# Substitutions in a minibinder against an ArsR family regulator

The binder covers a largely helical surface on an ArsR family transcriptional regulator from a Candidatus Bathyarchaeota archaeon. Leucines, methionines and aromatic residues make up much of this surface, interspersed with polar and charged groups.

Target sequence: MSESEIEKTLKNLNEKMDRIIARLDYLEQVIARYPDLASLSEVVFWFKTGLKMYDEPLKVLNRLLSLSRVVEEKMDDVSRAIIQSLALRGSMNISQITREIKAQRGKASRKTVRAKLKALMEKGLVEKTGQYFRLAREKTSK

Starting binder, 64 residues: SELLDLMTNALAMHQQRTYEKAARIAGGSPRATELMKAGANVFYDPLFAILREATRQEEERRAQ

Predicted complex (target, then binder):
Amino acid sequence: MSESEIEKTLKNLNEKMDRIIARLDYLEQVIARYPDLASLSEVVFWFKTGLKMYDEPLKVLNRLLSLSRVVEEKMDDVSRAIIQSLALRGSMNISQITREIKAQRGKASRKTVRAKLKALMEKGLVEKTGQYFRLAREKTSK
Amino acid sequence: SELLDLMTNALAMHQQRTYEKAARIAGGSPRATELMKAGANVFYDPLFAILREATRQEEERRAQ
């Protein structure tokens, strides 16, 4: 499955989720007319609340898809953890990144994280704005 | 591919954080948390299936 096919599938899924949410909103309105269906109303409410979280996973996957033309080689574990953490959080300063990597791997030093970030920036995988790092967008800097 | 591995792992990490958020929003109610997870998984489950299939197809191409 190509990157283009994945992106198209994500867009299609997003549209379907929007339609499902709209239909659940309507179902809630109908159920509200019948007081003896209160337990069903609660089920629909919580299920719909969970369903509405889908937009955040798309942001994570889209951030990674924007690296598709740059990611060519297997990364070391620390570099991979940095990339995944930036996909999840968007942007972070070096202290936040170091804390995230320590939480995931049990150890991290700011010196190691800084060295890996520098290498990732040289490869065009990471960008820095002020004190914050984020995943590069589709265009590589050269 | 490294990209597919990154996407699969990041999606799994995001799903776990969603489960933790659901528990907080539900105020510790196990029933409400379960329902929220079921709702969220309508999105996660097909994405994991897509990534698994893409990974499998990539492995088949390499075996040729």

The binder's first helix lies along target residues including E56, L64, R80 and L88, while its second runs past target W46, F47 and L13 toward the target's N terminus. All structures and binding effects described here are computed, not measured.

Each round makes one or two substitutions in the working design, the best binder so far.

1. H14D and A26L alter helix 1, where H14 rests against target E56, P57, V60 and L88, and A26 grazes target W46. After both substitutions, the binder is predicted to match the starting design in affinity, and neither is kept. D14 retains the histidine's partners and L26 settles against target W46, but their separate effects cannot be read from the pair.

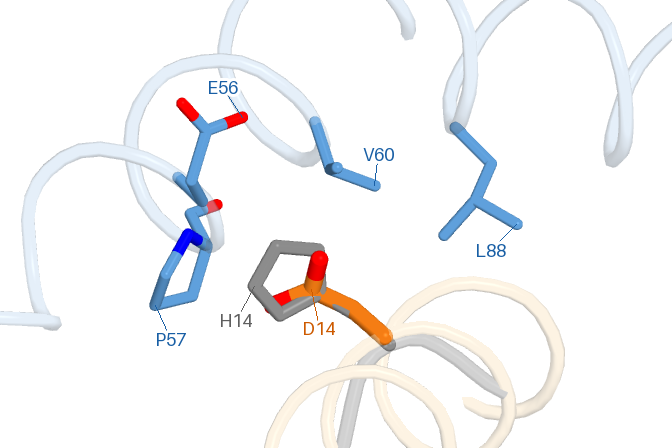
H14D beside target E56, P57, V60 and L88, with the old side chain gray, the new one orange and target residues blue. These views use one predicted model apiece and draw its polar contacts as dashes; only those that persist from model to model count as bonds in the text.

2. A40L enlarges a helix 2 alanine that lightly brushes target G50 and L51. Predicted binding is essentially unchanged, so A40 stays. The leucine lies against target G50 and M53, but this added nonpolar contact apparently contributes little.

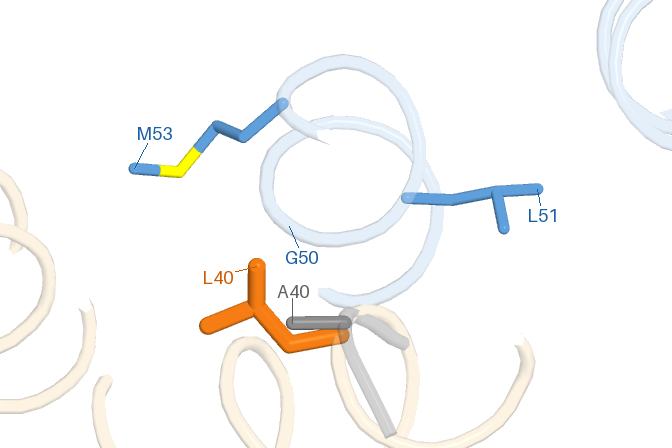
A40L with target G50, L51 and M53.

3. L3W and L6E replace two helix 1 leucines: L3 contacts target L64 and S68, and L6 contacts target R80, I83 and Q84. Introducing the pair decreases computed affinity, and it is dropped. W3 adds target R80 to that position's partners, E6 keeps only target Q84, and binder E2 ends up near the like charge of target D77. Either substitution could be responsible.

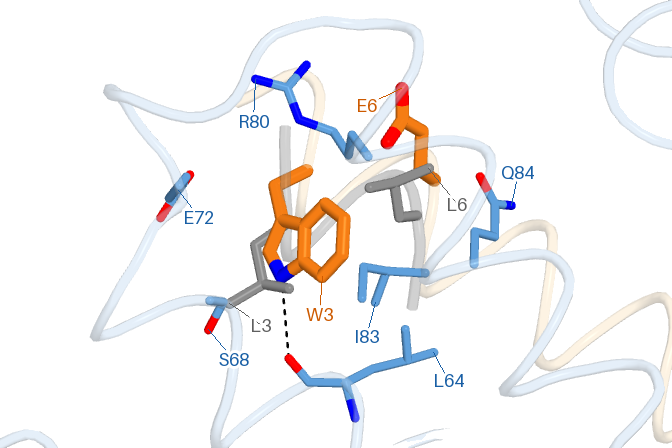
L3W and L6E near target L64, S68, R80, I83 and Q84, with the old binder overlaid on the new pose.

4. L6D alone puts a short acidic side chain where leucine meets target R80, I83 and Q84. The binder is expected to lose affinity, so L6 remains. D6 forms a salt bridge with target R80, but the leucine's packing disappears and binder E2 loses contact with target V71, E73 and K74. The ion pair probably does not repay the cost of stripping water from a carboxylate and disturbing its neighbors.

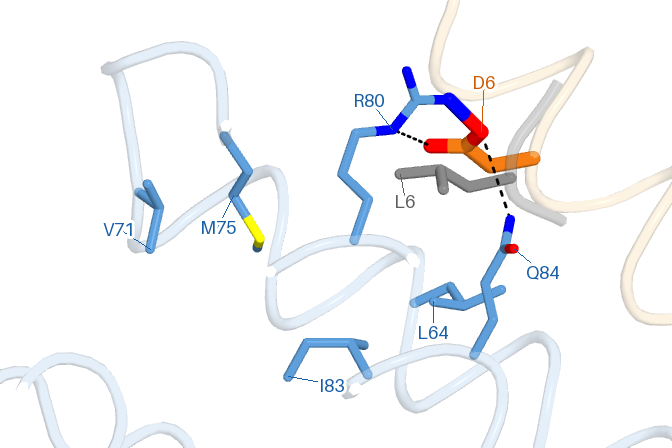
L6D with target residues including R80, I83 and Q84.

5. G39Q adds a side chain where helix 2 skims target F47, G50 and L51. Modelled binding is reduced, and glycine is retained. Q39 makes only marginal contacts, while binder A32 and L35 both lose target W46. The larger residue likely keeps this stretch of helix from approaching closely.

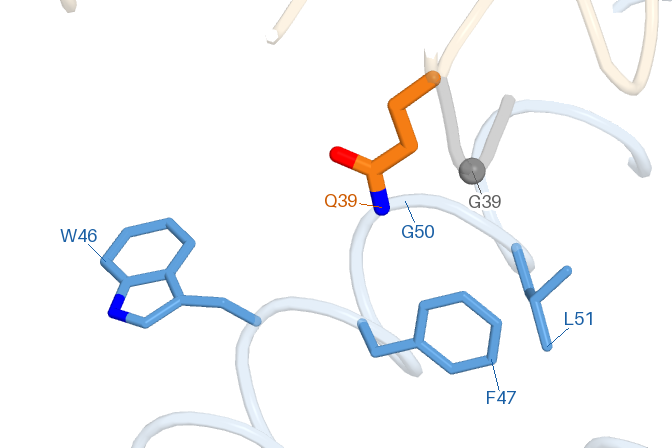
G39Q with target W46, F47, G50 and L51.

6. A26L, now by itself, replaces the alanine at the fringe of target W46. Introducing it sharply decreases predicted affinity, and it is discarded. L26 finds no stable partner, binder A32 and L35 lose target W46, and binder M36 loses target T49. The bulk may unsettle the neighboring helix, although the contacts do not explain why it is tolerated alongside H14D in round 1.

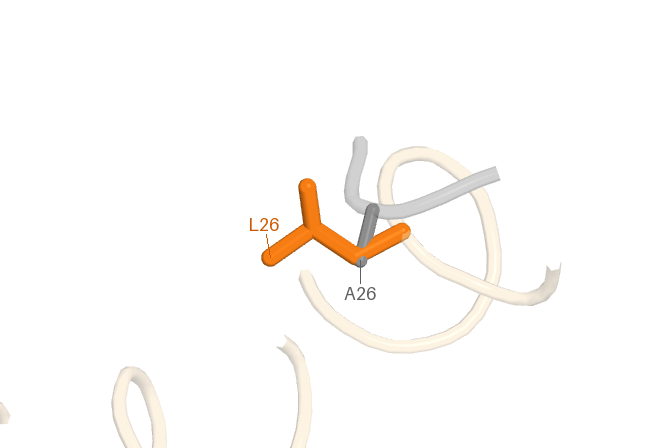
A26L, with the old binder overlaid on the new pose and no target residue near enough to draw.

7. A10K lengthens a helix 1 residue in faint contact with target V60, L64, Q84 and L88. The binder is predicted to show parity with the working design, which keeps A10. The lysine lies along target L64 and hydrogen bonds to the backbone of target A87. These gains may be offset at binder E2, which loses its packing against the target loop.

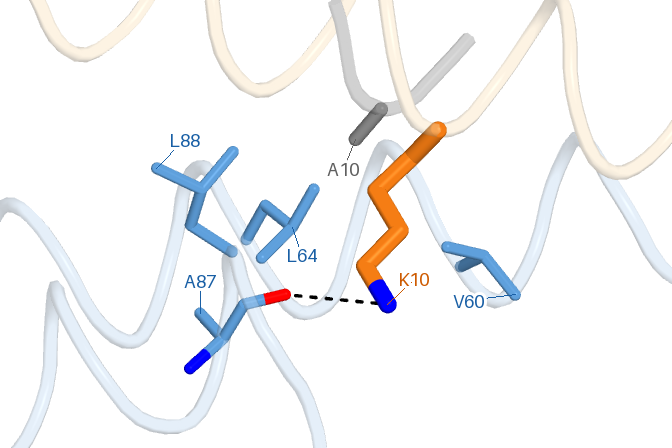
A10K with target V60, L64, A87 and L88.

8. E2D and I50T change one residue in each helix. E2 contacts target V71, E73 and K74, hydrogen bonds to the target M75 backbone and forms a salt bridge with target R80; I50 touches target M1 and T9. Predicted binding improves, and the pair enters the working design. D2 keeps the hydrogen bond and salt bridge and adds a bond to the target K74 backbone, while T50 meets target I6 and T9. The shorter acid may suit the loop backbone better, but neither substitution can be credited alone.

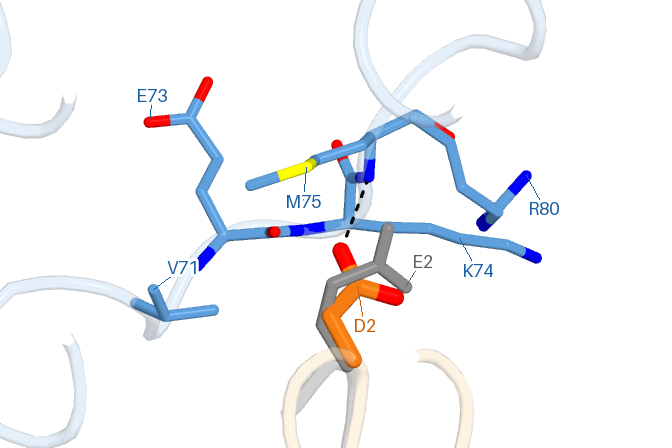
E2D with target V71, E73, K74, M75 and R80.

9. A38L enlarges a helix 2 alanine that sits against target F47. Introducing it leaves computed affinity about the same, and it is not adopted. Leucine touches the same ring and nothing else, suggesting that alanine already supplies the useful contact.

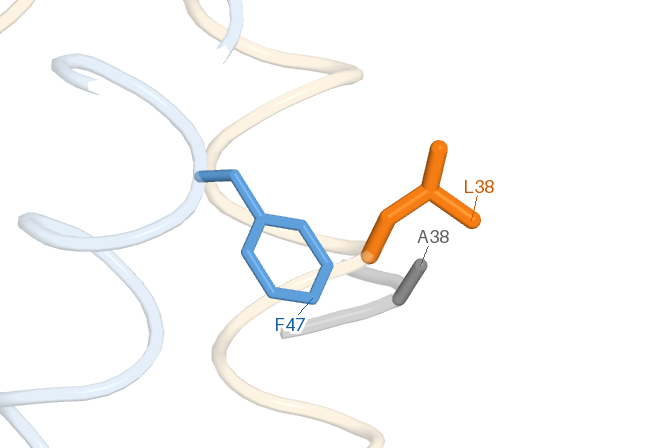
A38L with target F47.

10. L6F puts an aromatic ring in place of the leucine now contacting target M75, I83 and Q84. The binder is expected to match the working design in affinity, so L6 stays. Phenylalanine keeps target Q84 and trades the other partners for target L64, apparently an even exchange.

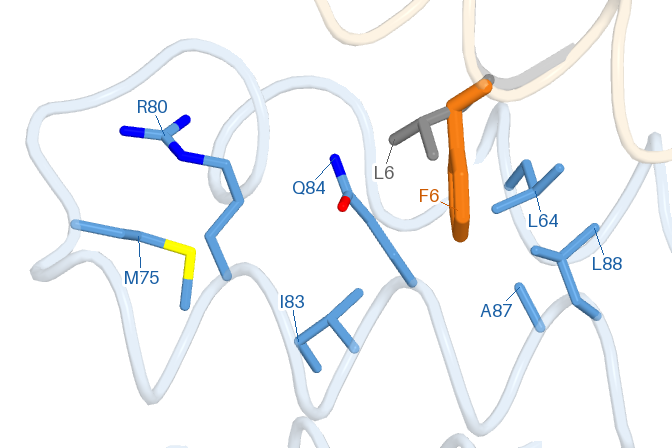
L6F with target residues including L64, M75, I83 and Q84.

11. T50H replaces the threonine lying against target I6 and T9. Modelled binding is reduced, and T50 is kept. Histidine holds target T9 but loses target I6. Its rigid ring may fit this helix surface less well than a side chain branched near the backbone, as threonine and isoleucine are.

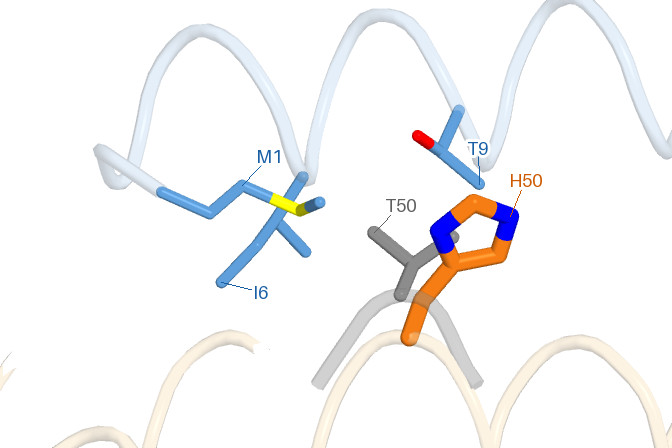
T50H with target M1, I6 and T9.

12. L47V shortens a helix 2 residue touching target L10 and L13. Introducing it leaves predicted affinity roughly unchanged, and leucine stays. Valine keeps only target L10, but binder T50, A54 and Q57 gain contacts with target M1, which may compensate.

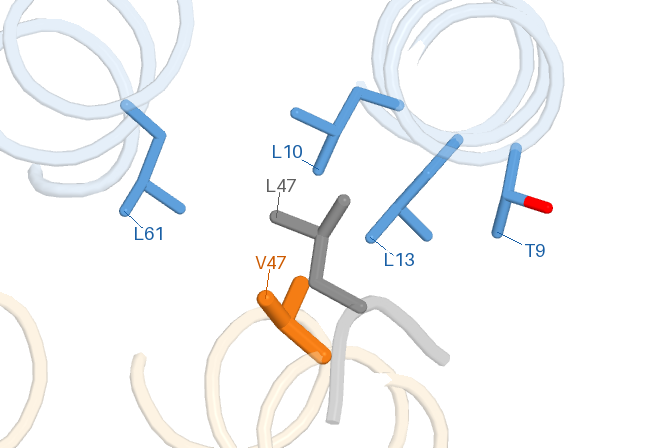
L47V with target T9, L10, L13 and L61.

13. G39L places leucine at the glycine facing target F47, G50 and L51. The binder is predicted to suffer a large loss in affinity, and G39 remains. No reliable bound arrangement emerges, so new contacts cannot be described. With both glutamine and leucine disfavored, lack of room is a likelier cause than polarity.

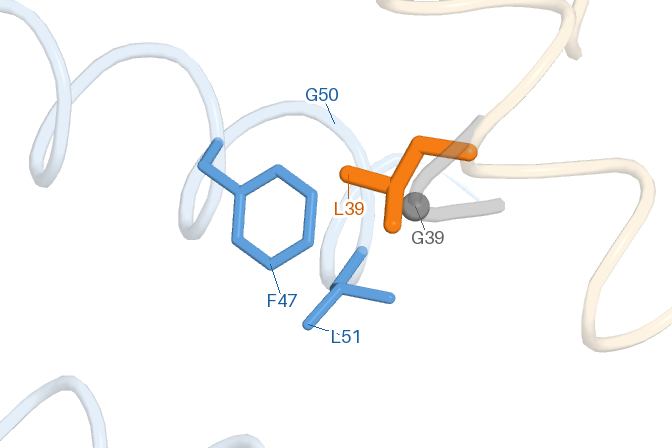
G39L with target F47, G50 and L51.

14. M36E and L51V alter helix 2, where M36 contacts target W46, T49 and G50, and binder L51 contacts target I6. Computed binding is reduced, and both are dropped. E36 loses target G50, and V51 has no consistent partner. A charge on a mostly nonpolar patch, the shorter reach of valine, or both could account for the result.

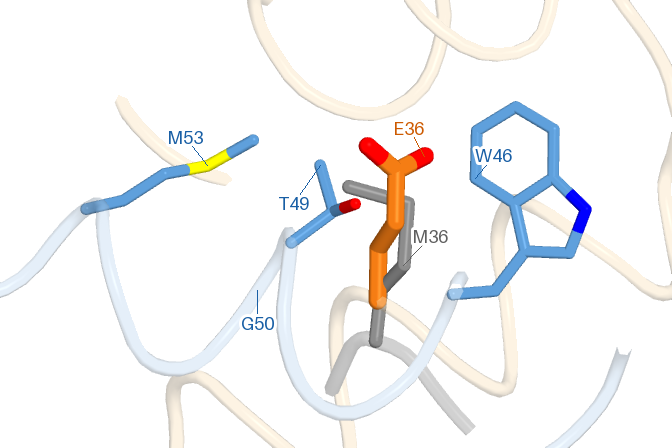
M36E with target W46, T49, G50 and M53.

15. L3W alone replaces the leucine now touching target E3, L64 and S68. Introducing it leaves modelled affinity about the same, so L3 is retained. Tryptophan contacts target L67, S68, M75 and L125 and hydrogen bonds to the target V71 backbone. This tolerance points toward L6E as the liability in round 3, although the working design has since changed.

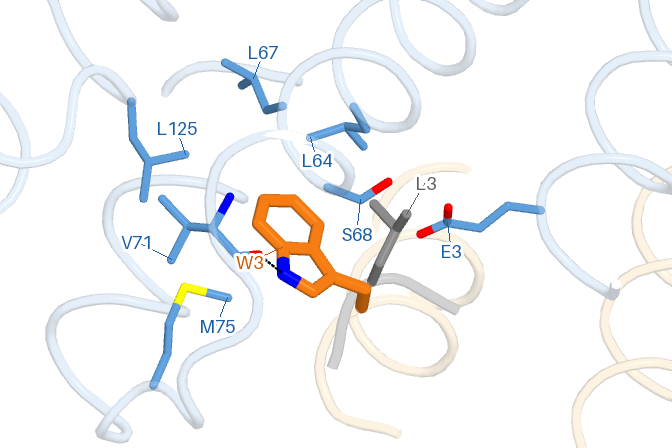
L3W with target residues including L64, L67, S68, V71, M75 and L125.

16. F43Y adds a hydroxyl to a helix 2 ring set among target L13, M17, Y54, P57 and L58. The binder is predicted to gain affinity, and Y43 joins the working design. Tyrosine contacts target M17, L51, M53, Y54 and P57, and hydrogen bonds to the backbones of target G50 and M53. It probably benefits from satisfying backbone polar groups while keeping a ring in nonpolar surroundings.

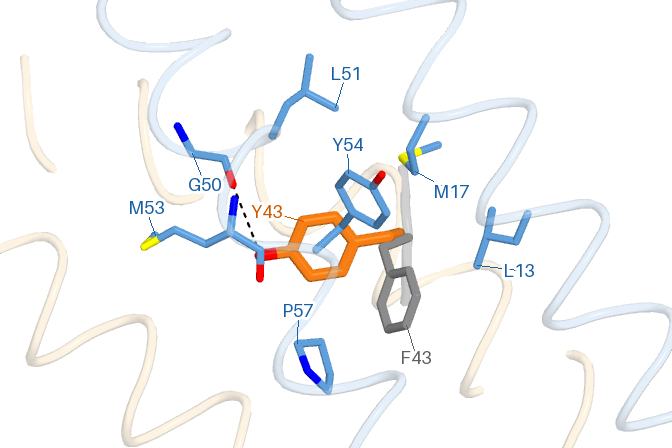
F43Y with target L13, M17, G50, L51, M53, Y54 and P57.

17. A26G removes the methyl group from the alanine that just reaches target W46. Predicted binding is reduced, so alanine stays. G26 makes no lasting contact, and binder Y43 loses its interactions with target L51 and M53. Glycine favors helices less than alanine does, so the effect may be an indirect loosening of the binder.

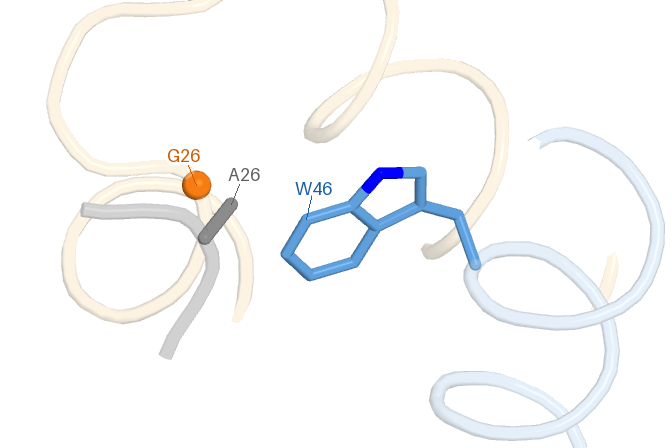
A26G with target W46.

18. H14Q exchanges the ring beside target E56, P57, V60 and L88 for a flexible amide. Introducing it increases computed affinity, and it is carried forward. Glutamine keeps those partners and hydrogen bonds to target E56, which also gains a salt bridge with binder K21. Binder Y43 loses its bond to target M53, but better pairing with the glutamate plausibly outweighs this.

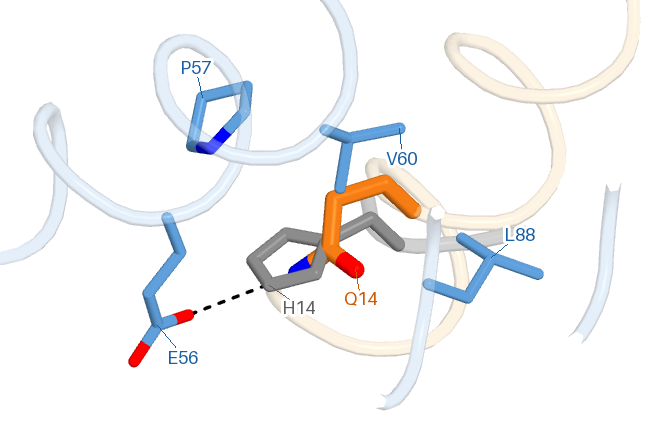
H14Q with target E56, P57, V60 and L88.

19. L6Q puts a neutral polar residue where leucine now meets target M75, R80 and Q84. The binder is expected to show parity in affinity with the working design, which keeps L6. Glutamine only brushes target L64, R80 and Q84, and binder D2 loses its bond to target M75. That this costs so little suggests the earlier acidic variants suffer more from their charge than from lost packing.

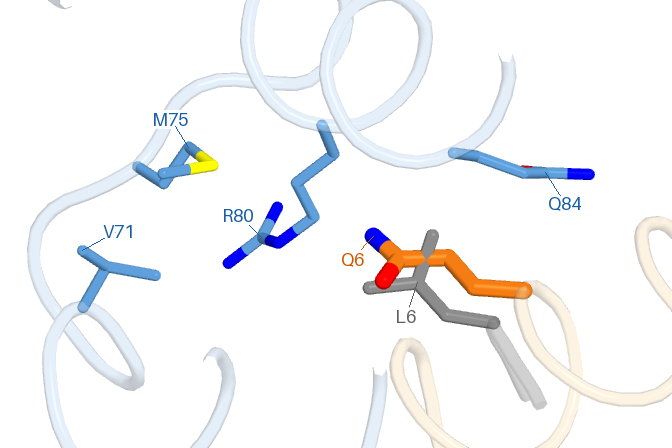
L6Q with target V71, M75, R80 and Q84.

The best design overall carries E2D, H14Q, F43Y and I50T. Its predicted binding is far better than that of the starting binder, and its interface is modelled with confidence.

Final sequence: SDLLDLMTNALAMQQQRTYEKAARIAGGSPRATELMKAGANVYYDPLFATLREATRQEEERRAQ

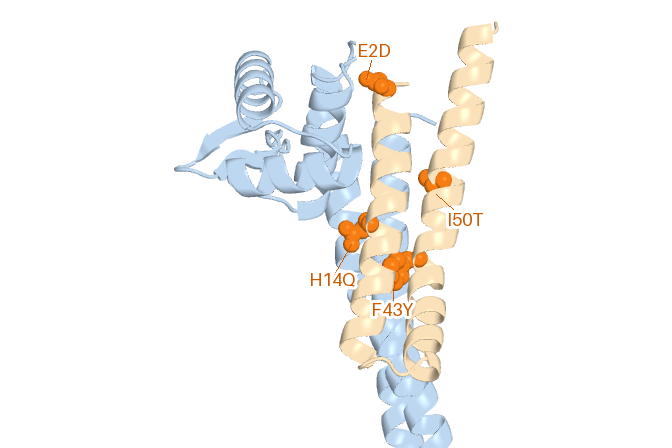
The final complex, with the target pale blue, the binder pale orange and side chains that differ from the start as orange spheres.

Against this target, the predictions favor a broad nonpolar interface with well-placed polar groups. On helix 1, binder L3, M7 and L11 cover target L61, L64 and L65. On helix 2, binder L35, M36 and V42 cover the patch around target W46 and F47, and binder L47 reaches target L13 and L58. The clearest individual preferences are tyrosine at binder position 43, combining an aromatic ring with a bond to the target backbone, and glutamine at position 14, offering a neutral hydrogen bond donor to target E56. Aspartate at position 2 and threonine at position 50 are favored as a pair.

The predictions also favor keeping glycine at binder position 39 and alanine at position 26. They argue against an acid at position 6, where the neutral residues tried are tolerated, against histidine at position 50, and against combining M36E with L51V. Larger side chains at positions 3, 10, 38 and 40 bring no predicted gain, even where they reach new parts of the target.